# Editing a minibinder against a bacterial adenosine deaminase

Target, a bacterial adenosine deaminase: MKNFDPKYNDIPKTEIHCHLEGAIRTQTIIDIAREYNLELPSYEAAELDRHVKVYNQLSDLQSVLDAFAIFQNSITSPAVFERIAWELFEDCAKQNIKLFEVRFSPDWAFHGHNVDWDACLDGLLRAKERAENELDMAIGIIAITSRGMGAESCVKTVDWAIHHKKHIQAVDLADGELFYPAKDFVKPILKARDAGLKVTIHTGEDTPASYVIDTIHNFHPDRIGHGIHSIEDMKAVDLIKEKGITLEVNPWSNYLTNSVPTIEEHPLKKLFDLGVRVTINSDDPEVLETNVNNEYRIAHEILGMSMEDIATCNRYAFESSFIAEAAKQRIWDKYFINNGSNPQAGELP

Starting binder, 92 residues: GKKYYLSDLGTRLVRSLIRKVARKADRAGGNADLAVKELEKMLDTAKNSNFPESDIKYLSNLLTNDIELVKKVKAKEGKFDLEEYEKLARAQ

This is the structural model for those sequences.
């Protein structure tokens, strides 16, 4: 459902919730497999899409397991990591995205390939510098810790992110919340915050509002990934507002993962109308066959947000972005100051 | 070859598949036995996979829990009721 309608594509945009591992082009998976002699169910892009895209193909448990084996197995070297990062930034620029935060889980992404994490980060930083120069973007980087890989993986990832805090702005905690108790991850995540990193946490995506409340109390996050089921309990909504937390909302992802029963029932507009600071994102754009233009179409044409409401979401993304203030201010002044038709006085980027 | 972990999205897609089984059972006249059979098949698939023991344990706990929810709804309602099932699934 990739969209390039000028109505949406011509708007300068923000995206602060995008997984690098979910943004690999199908042809790039094929190219990597040929270069590194990896097995695929097909080396024809149209057929491989049947194995690696959610909307049309992932209909049983074995298909899901096989797809994620393909994705993880593809990230084979620092050169590959640099290529997929550049291609994501290029795909973002085509959509007129000017403020962009990329996230990835190094322990997940690099698992089984014996790659040097620092060399992969250097590759990402070269792609970022190129994109900043050639595509006129401001780019931030978030290191994801994965609950499913355990507390030791979380500690390793956090310590690595702290070591590279000149380049990595934040840490995240992702993966399923059910059966992975928060207590195992609190200490390393708070260590990252004490070291000066920002914190975002996936919660309330397919879990109830009580998980959102607990996450806020345990982790004190700056942002929450998804958080959409906060709509079920005004205590959660009020706490989010009180703490000044911004939600990273991914409407199409939430529909395709059955986190909401229909796209029309997605609570994005309801949360916005309650005064929650929401933003609009694509999550895993290649796997989900979406882009931010399509997410804007959903928000406007299906969920009833005005274009002014969507512009407000971009302002929320700027205000909560972990990107350095000077870079945010430059991008805002060049592309967004006239789009915020009633700009608030003061300390925006 | 044998070092695959489910990602955040992968975990959510498994929960999506479970919800699709529930909808299939609802469309089949509230057929709880169909739902249990399908979820048990998924459980066997998970247990026979090349994924790490931690992921297999997570998937097994998830599937077993939902099998028990289906049985609980059947015992209470006399058949599978999607609305009651969804309510219970989200309450966890």
């Amino acid at each position: 459902m990739k969209n390039f309608d000028p109505k949406y594509n011509d708007i300068p945009k923000t995206e602060i919730h995008c997984h690098l591992e979910g943004a690999i082009r199908t042809q790039t998976i094929i190219d990597i497999a040929r270069e590194y002699n990896l097995e695929l169910p097909s080396y024809e892009a149209a057929e491989l899409d049947r194995h690696v895209k959610v909307y049309n193909q992932l209909s049983d448990l074995q298909s899901v397991l096989d797809a994620f084996a393909i994705f993880q197995n593809s990230i084979t070297s620092p050169a590959v990591f640099e290529r997929i990062a550049w291609e994501l930034f290029e795909d973002c620029a085509k959509q007129n995205i000017k403020l962009f935060e990329v996230r990835f889980s190094p322990d997940w992404a690099f698992h089984g390939h014996n790659v040097d994490w620092d060399a992969c980060l250097d590759g990402l930083l070269r792609a970022k510098e190129r994109a900043e120069n050639e595509l006129d973007m401001a780019i931030g980087i978030i290191a994801i810790t994965s609950r499913g890989m355990g507390a030791e993986s979380c500690v390793k990832t956090v310590d690595w992110a702290i070591h590279h805090k000149k380049h990595i702005q934040a840490v995240d905690l992702a993966d399923g919340e059910l059966f992975y108790p928060a207590k195992d991850f609190v200490k390393p995540i708070l260590k990252a915050r004490d070291a000066g990193l920002k914190v975002t946490i996936h919660t309330g995506e397919d879990t109830p509002a009580s998980y959102v409340i607990d996450t806020i109390h345990n982790f004190h996050p700056d942002r929450i990934g998804h958080g959409i089921h906060s709509i079920e309990d005004m205590k959660a909504v009020d706490l989010i507002k009180e703490k000044g937390i911004t939600l990273e909302v991914n409407p199409w992802s939430n529909y395709l993962t059955n986190s909401v029963p229909t796209i029309e029932e997605h609570p994005l507009k309801k949360l916005f109308d309650l005064g929650v600071r929401v933003t609009i994102n694509s999550d895993d754009p290649e796997v989900l066959e979406t882009n931010v233009n399509n997410e804007y179409r959903i928000a406007h044409e299906i969920l009833g947000m005005s274009m002014e409401d969507i512009a407000t979401c971009n302002r929320y993304a700027f205000e909560s972005s972990f990107i350095a203030e000077a870079a945010k201010q430059r991008i805002w002044d060049k592309y967004f100051i006239n789009n915020g038709s009633n700009p608030q006085a003061g300390e925006l980027p | 070859g044998k070092k695959y972990y489910l990602s955040d999205l992968g975990t959510r897609l498994v929960r999506s598949l479970i919800r699709k089984v529930a909808r299939k059972a609802d469309r089949a006249g509230g057929n709880a036995d169909l739902a249990v059979k399908e979820l048990e098949k998924m459980l066997d698939t998970a247990k026979n996979s090349n994924f790490p023991e931690s992921d297999i344990k997570y998937l097994s706990n998830l599937l077993t829990n939902d099998i028990e929810l289906v049985k609980k709804v059947k015992a209470k309602e006399g058949k599978f009721d999607l609305e009651e099932y969804e309510k219970l699934a989200r309450a966890q």

The binder's first helix lay between a hydrophobic face of the target (Leu61, Val64, Leu65, Phe68) and its acidic loops (Asp175, Glu205, Asp206). Target Trp108 and His111 met the binder's N-terminal loop, while target Phe179 and Tyr180 met helix 3.

No experiment supports the structures or outcomes here; all are computed predictions. Each design was compared with the template, the best design up to that point.

## 1. Met42→Leu and Arg90→His

The predicted effect was negative. In helix 2, Leu42 kept methionine's contact with target Leu61. In helix 4, His90 rested against target Pro208 but gave up arginine's salt bridge to target Glu232. Losing that charge pair was the likelier cost, though neither edit was tried alone.

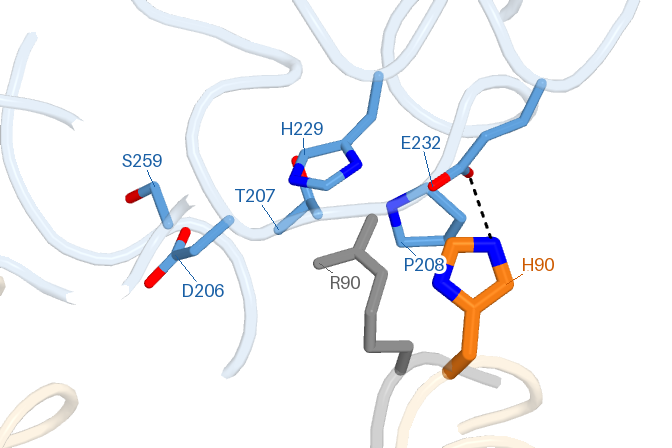
Arg90→His near target Pro208 and Glu232, with the old side chain gray, the new one orange and target residues blue. These views use one predicted model apiece and draw its polar contacts as dashes; the description keeps to bonds found in a majority of the models.

## 2. Leu6→Phe and Tyr58→Glu

This design scored far below the template. Phe6, in the N-terminal loop, settled against target Leu65, which leucine had only grazed. Glu58 in helix 3 lost tyrosine's contacts with target Phe179 and Tyr180, plausibly because a carboxylate is a poor partner for aromatic rings. Binder Arg15 also lost its hydrogen bond to the target's Asp206 backbone.

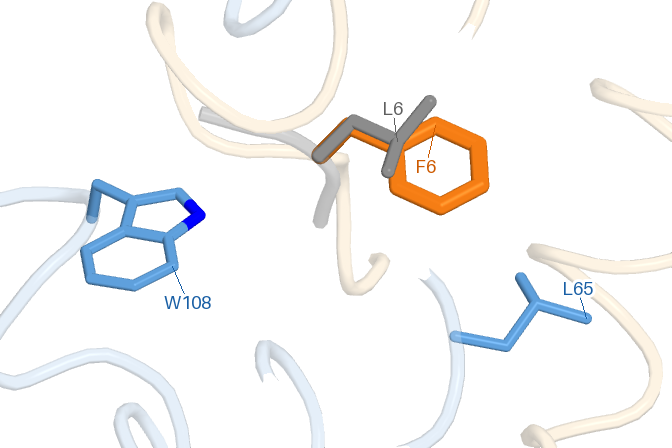
Leu6→Phe beside target Leu65 and Trp108.

## 3. Leu6→Ser and Ser16→Tyr

The result was a much poorer predicted binder. Ser6 touched target Gly148. In helix 1, Ser16 had hydrogen-bonded to target Asn258 and the Leu256 backbone; tyrosine replaced those bonds with packing against target Val54, Leu256 and Thr257. Its bulk may have disturbed the helix, since binder Leu9 and Arg15 also lost contacts.

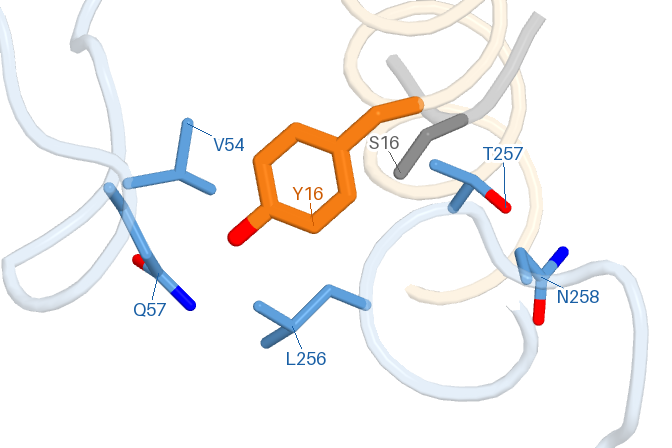
Ser16→Tyr among target Val54, Leu256, Thr257 and Asn258.

## 4. Leu9→Met and Tyr58→Phe

Together these scored below the template. Leu9, in helix 1, had nestled among target Phe68, Asp284, Val287 and Leu288; methionine traded Val287 for Thr257. Phe58 kept target Tyr180 but lost Phe179. Either conservative edit could have loosened the fit.

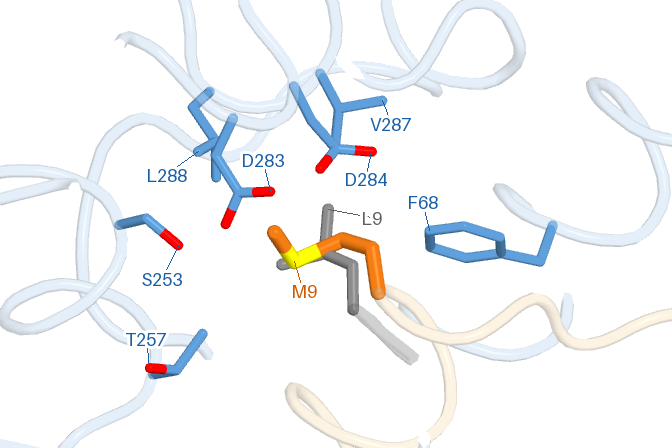
Leu9→Met with target Phe68, Thr257, Val287 and Leu288.

## 5. Leu9→His and Arg15→Glu

This pair made a poorer predicted binder, and the pose shifted. His9 hydrogen-bonded to target His19 and Asp284 but left Val287 and Leu288. Glu15, in helix 1, lost arginine's salt bridge to target Asp206 and lay against Gly176, Leu178 and Phe179 instead. Charge reversal beside an acidic loop probably contributed.

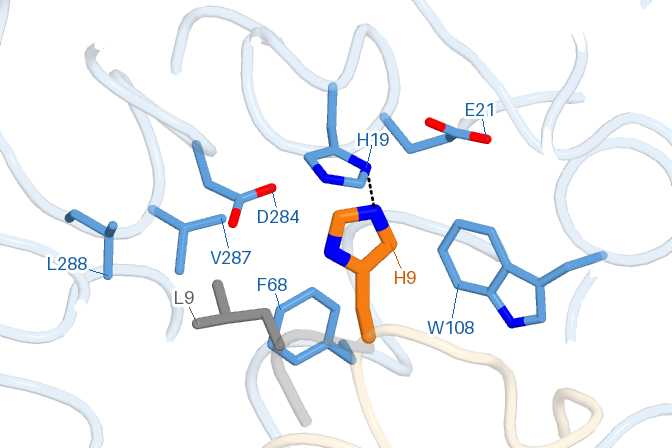
Leu9→His among target His19, Phe68 and Asp284.

## 6. Ser7→Thr and Met42→Arg

The predicted effect was strongly negative. Thr7, just before helix 1, kept serine's contacts with target Phe68 and Trp108. Arg42 abandoned target Leu61 and only brushed Ser59, while binder Thr45 lost target Gln62. A charged side chain seemed ill suited to covering that leucine.

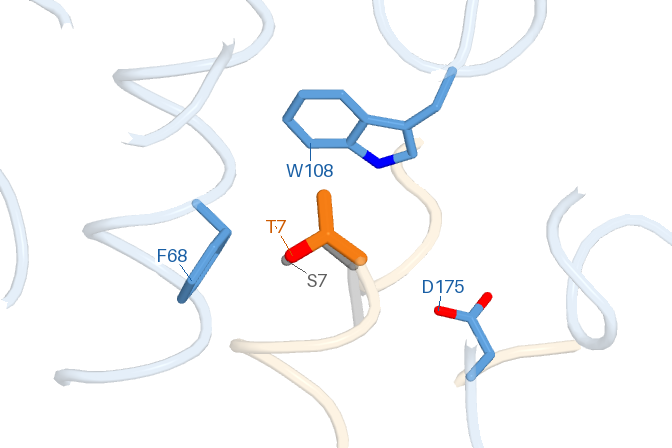
Ser7→Thr beside target Phe68 and Trp108.

## 7. Lys3→Ile and Met42→Arg

The design scored below the template. Near the N-terminus, Ile3 retained little of lysine's contact with target His111. Arg42 now hydrogen-bonded to the target's Ser59 backbone but again left Leu61. New hydrogen bonds elsewhere apparently did not offset the lost packing.

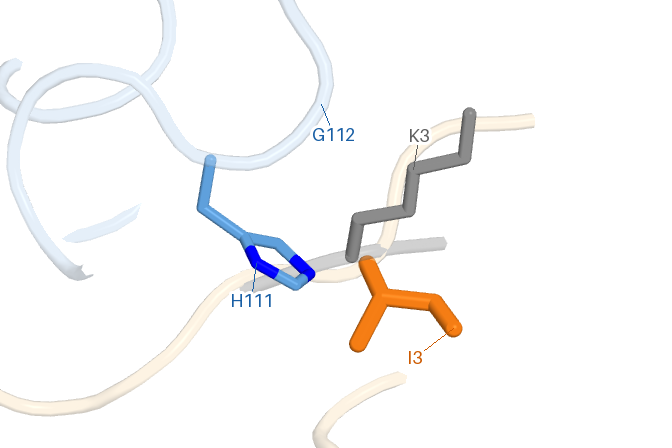
Lys3→Ile near target His111 and Gly112.

## 8. Gly10→Asp and Phe51→Tyr

This was a far poorer predicted binder. Gly10 in helix 1 had just skimmed target Val64 and Phe68; aspartate pressed a charge against Phe68, a likely penalty. Tyr51, in the loop before helix 3, kept its contact with target Leu65 and added a hydrogen bond to that residue's backbone.

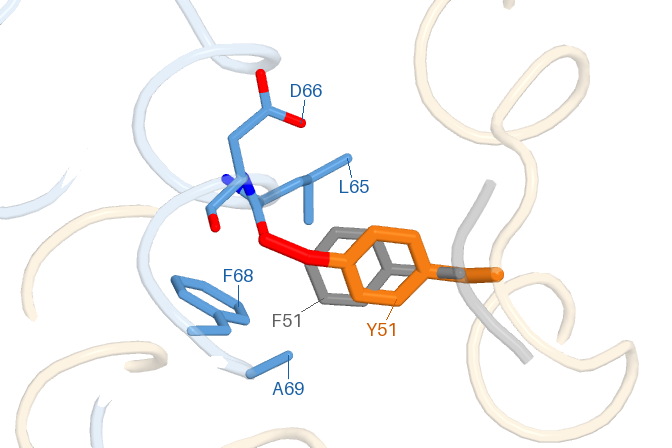
Phe51→Tyr near target Leu65 and Ala69, with the old binder laid onto the new pose.

## 9. Leu13→His and Gln92→Glu

These edits had a large negative predicted effect. His13 in helix 1 touched the same target residues as leucine (Val54, Val64, Phe68), but a polar ring probably suited that greasy patch less well. At the C-terminus, Glu92 lost the backbone hydrogen bond to target Tyr211.

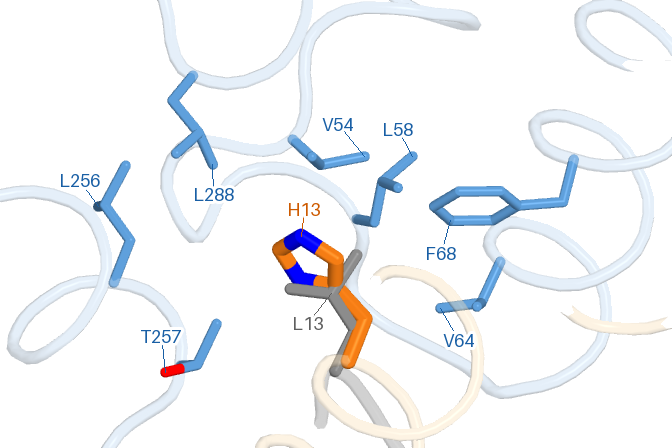
Leu13→His among target Val54, Val64 and Phe68.

## 10. Arg19→His

Alone, this edit scored below the template. From helix 1, arginine had hydrogen-bonded to the backbone of target Thr257 and Asn258. Histidine made no lasting contact, presumably being too short to reach.

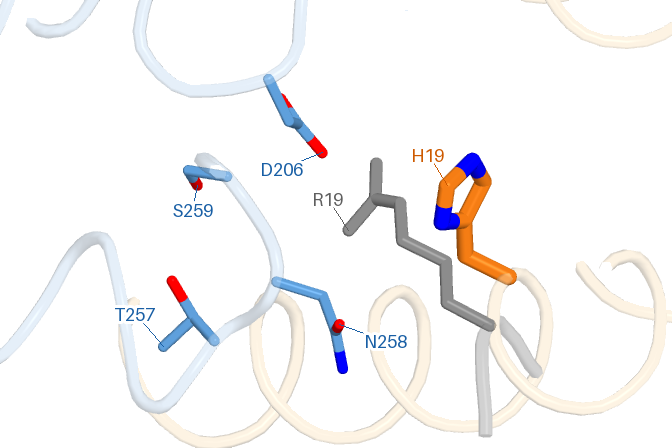
Arg19→His near target Thr257 and Asn258.

## 11. Glu53→Asp

The predicted effect was positive, and this design became the template. Neither side chain, early in helix 3, made steady contact with the target. Binder Tyr4 gained contact with target Gln72, but it had also done so in designs 6 and 10, so the contacts did not explain the improvement.

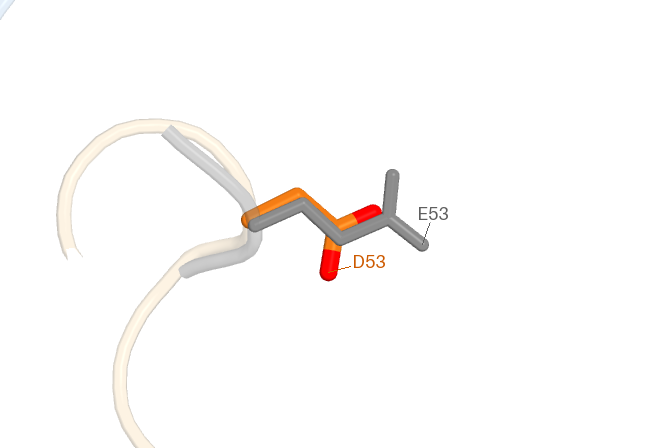
Glu53→Asp, with no target residue close enough to be drawn.

## 12. Asn65→Met

The design scored about level with the template and was not kept. This helix 3 position exchanged contact with target Phe179 for neighbouring Leu178, apparently an even trade.

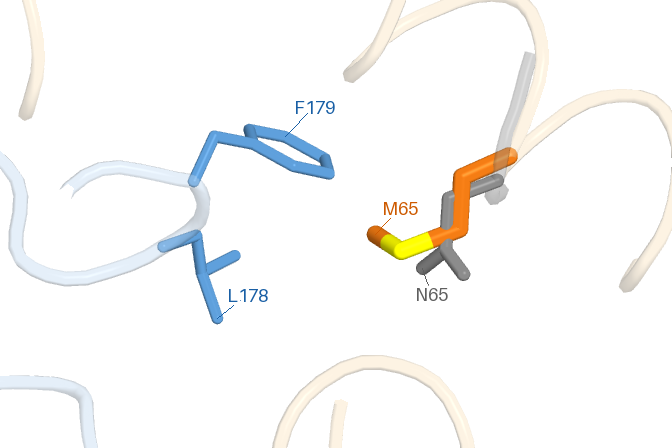
Asn65→Met beside target Leu178 and Phe179.

## 13. Arg19→Lys and Phe51→Tyr

This was a better predicted binder, and both edits were carried forward. Unlike histidine, the long, flexible Lys19 preserved the hydrogen bond to the target's Asn258 backbone. Tyr51 again added a bond to the target's Leu65 backbone. That bond may have helped, which would point to Asp10 as the trouble in design 8, but neither edit was isolated.

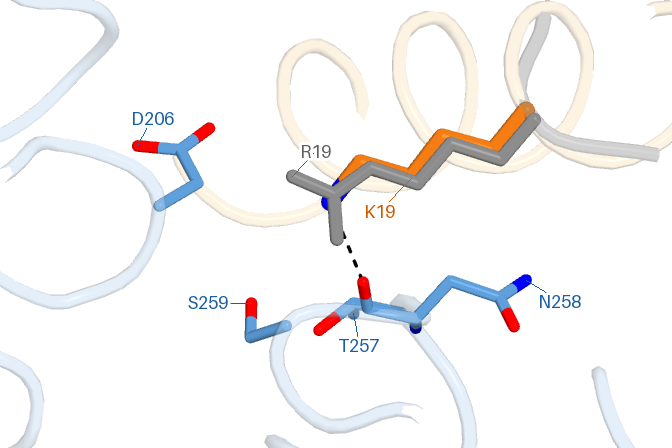
Arg19→Lys near target Thr257 and Asn258.

## 14. Tyr5→Phe and Tyr58→Phe

Removing both hydroxyls had a negative predicted effect. Phe5, in the N-terminal loop, kept tyrosine's contacts with target Trp108, His111 and Met149. Phe58 lost target Phe179, as in design 4, making it the likelier cause. Binder Arg12 also exchanged its salt bridge with target Asp206 for bridges to Asp283 and Asp284.

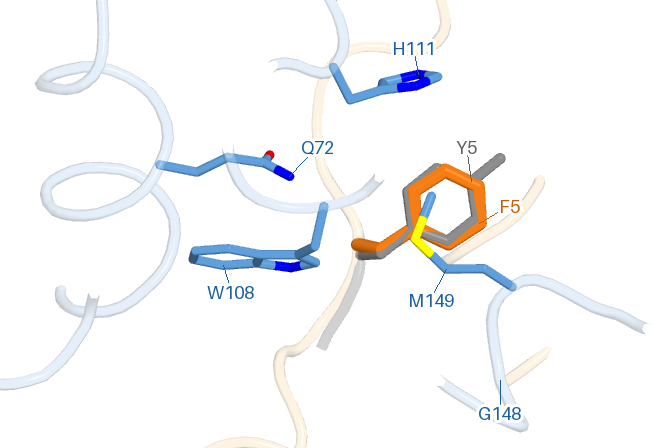
Tyr5→Phe among target Trp108, His111 and Met149.

## 15. Pro52→Asp and Asn61→Asp

The pair scored above the template and replaced it. Loop residue 52 had no steady target contact before or after, and Asp61 in helix 3 touched target Phe179 as asparagine had. Binder Lys2 gained packing and a hydrogen bond with target His111, but the edited residues' own contacts did not account for the gain.

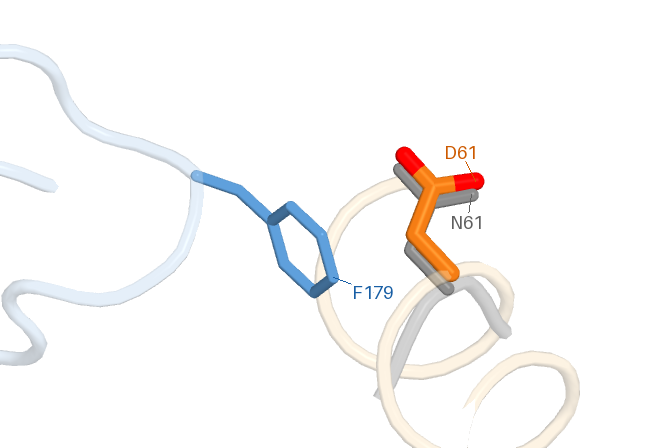
Asn61→Asp beside target Phe179.

## 16. Lys20→Leu and Asp55→Asn

The predicted effect was about neutral, so the template stood. In helix 1, Leu20 only grazed target Asn258, like lysine before it. In helix 3, Asn55 lost aspartate's faint contact with target Gly148 and Tyr180. Both positions appeared peripheral.

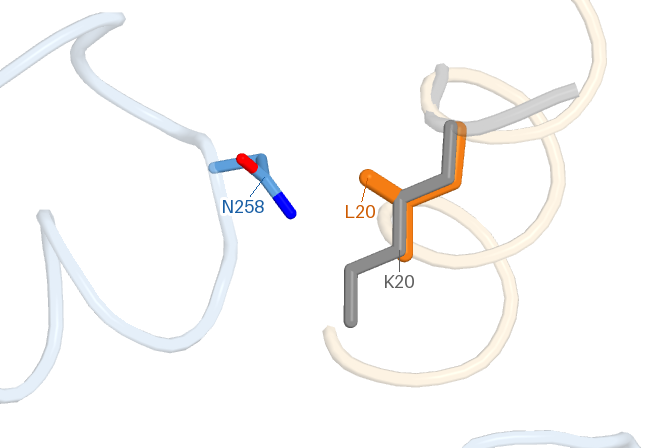
Lys20→Leu near target Asn258.

## The best design

Design 15 was the best overall, carrying Arg19→Lys, Phe51→Tyr, Pro52→Asp, Glu53→Asp and Asn61→Asp. It was a far better predicted binder than the start, with a confidently modelled interface.

Final binder: GKKYYLSDLGTRLVRSLIKKVARKADRAGGNADLAVKELEKMLDTAKNSNYDDSDIKYLSDLLTNDIELVKKVKAKEGKFDLEEYEKLARAQ

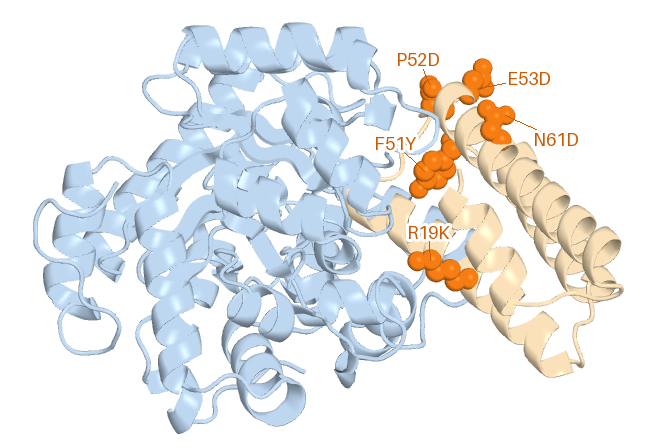
The final complex, with the target pale blue, the binder pale orange and side chains that differ from the start as orange spheres.

## What this target wants

Most edits came in pairs, so preferences at single positions are largely inferred. The predictions favored keeping helix 1's core intact: leucines at 9 and 13 against the hydrophobic surface around target Phe68, with little bulk at 7 and 10. On the polar side, they favored Arg12 and Arg15 facing target Glu205 and Asp206. Every large setback lost Arg15's hydrogen bond to the target's Asp206 backbone. The target's loop around Asn258 suited a small hydrogen-bonding residue at binder position 16 and a long donor, lysine or arginine, at 19.

Around that helix, the favored binder residues were Met42 over target Leu61, Tyr51 by target Leu65, Tyr58 against target Phe179 and Tyr180, and Arg90 opposite target Glu232. Aspartates at 52, 53 and 61 accompanied gains for reasons that remained unclear. The predictions argued against polar or charged groups on the hydrophobic face, an acid at 15, a bulky ring at 16 and a shorter reach at 19.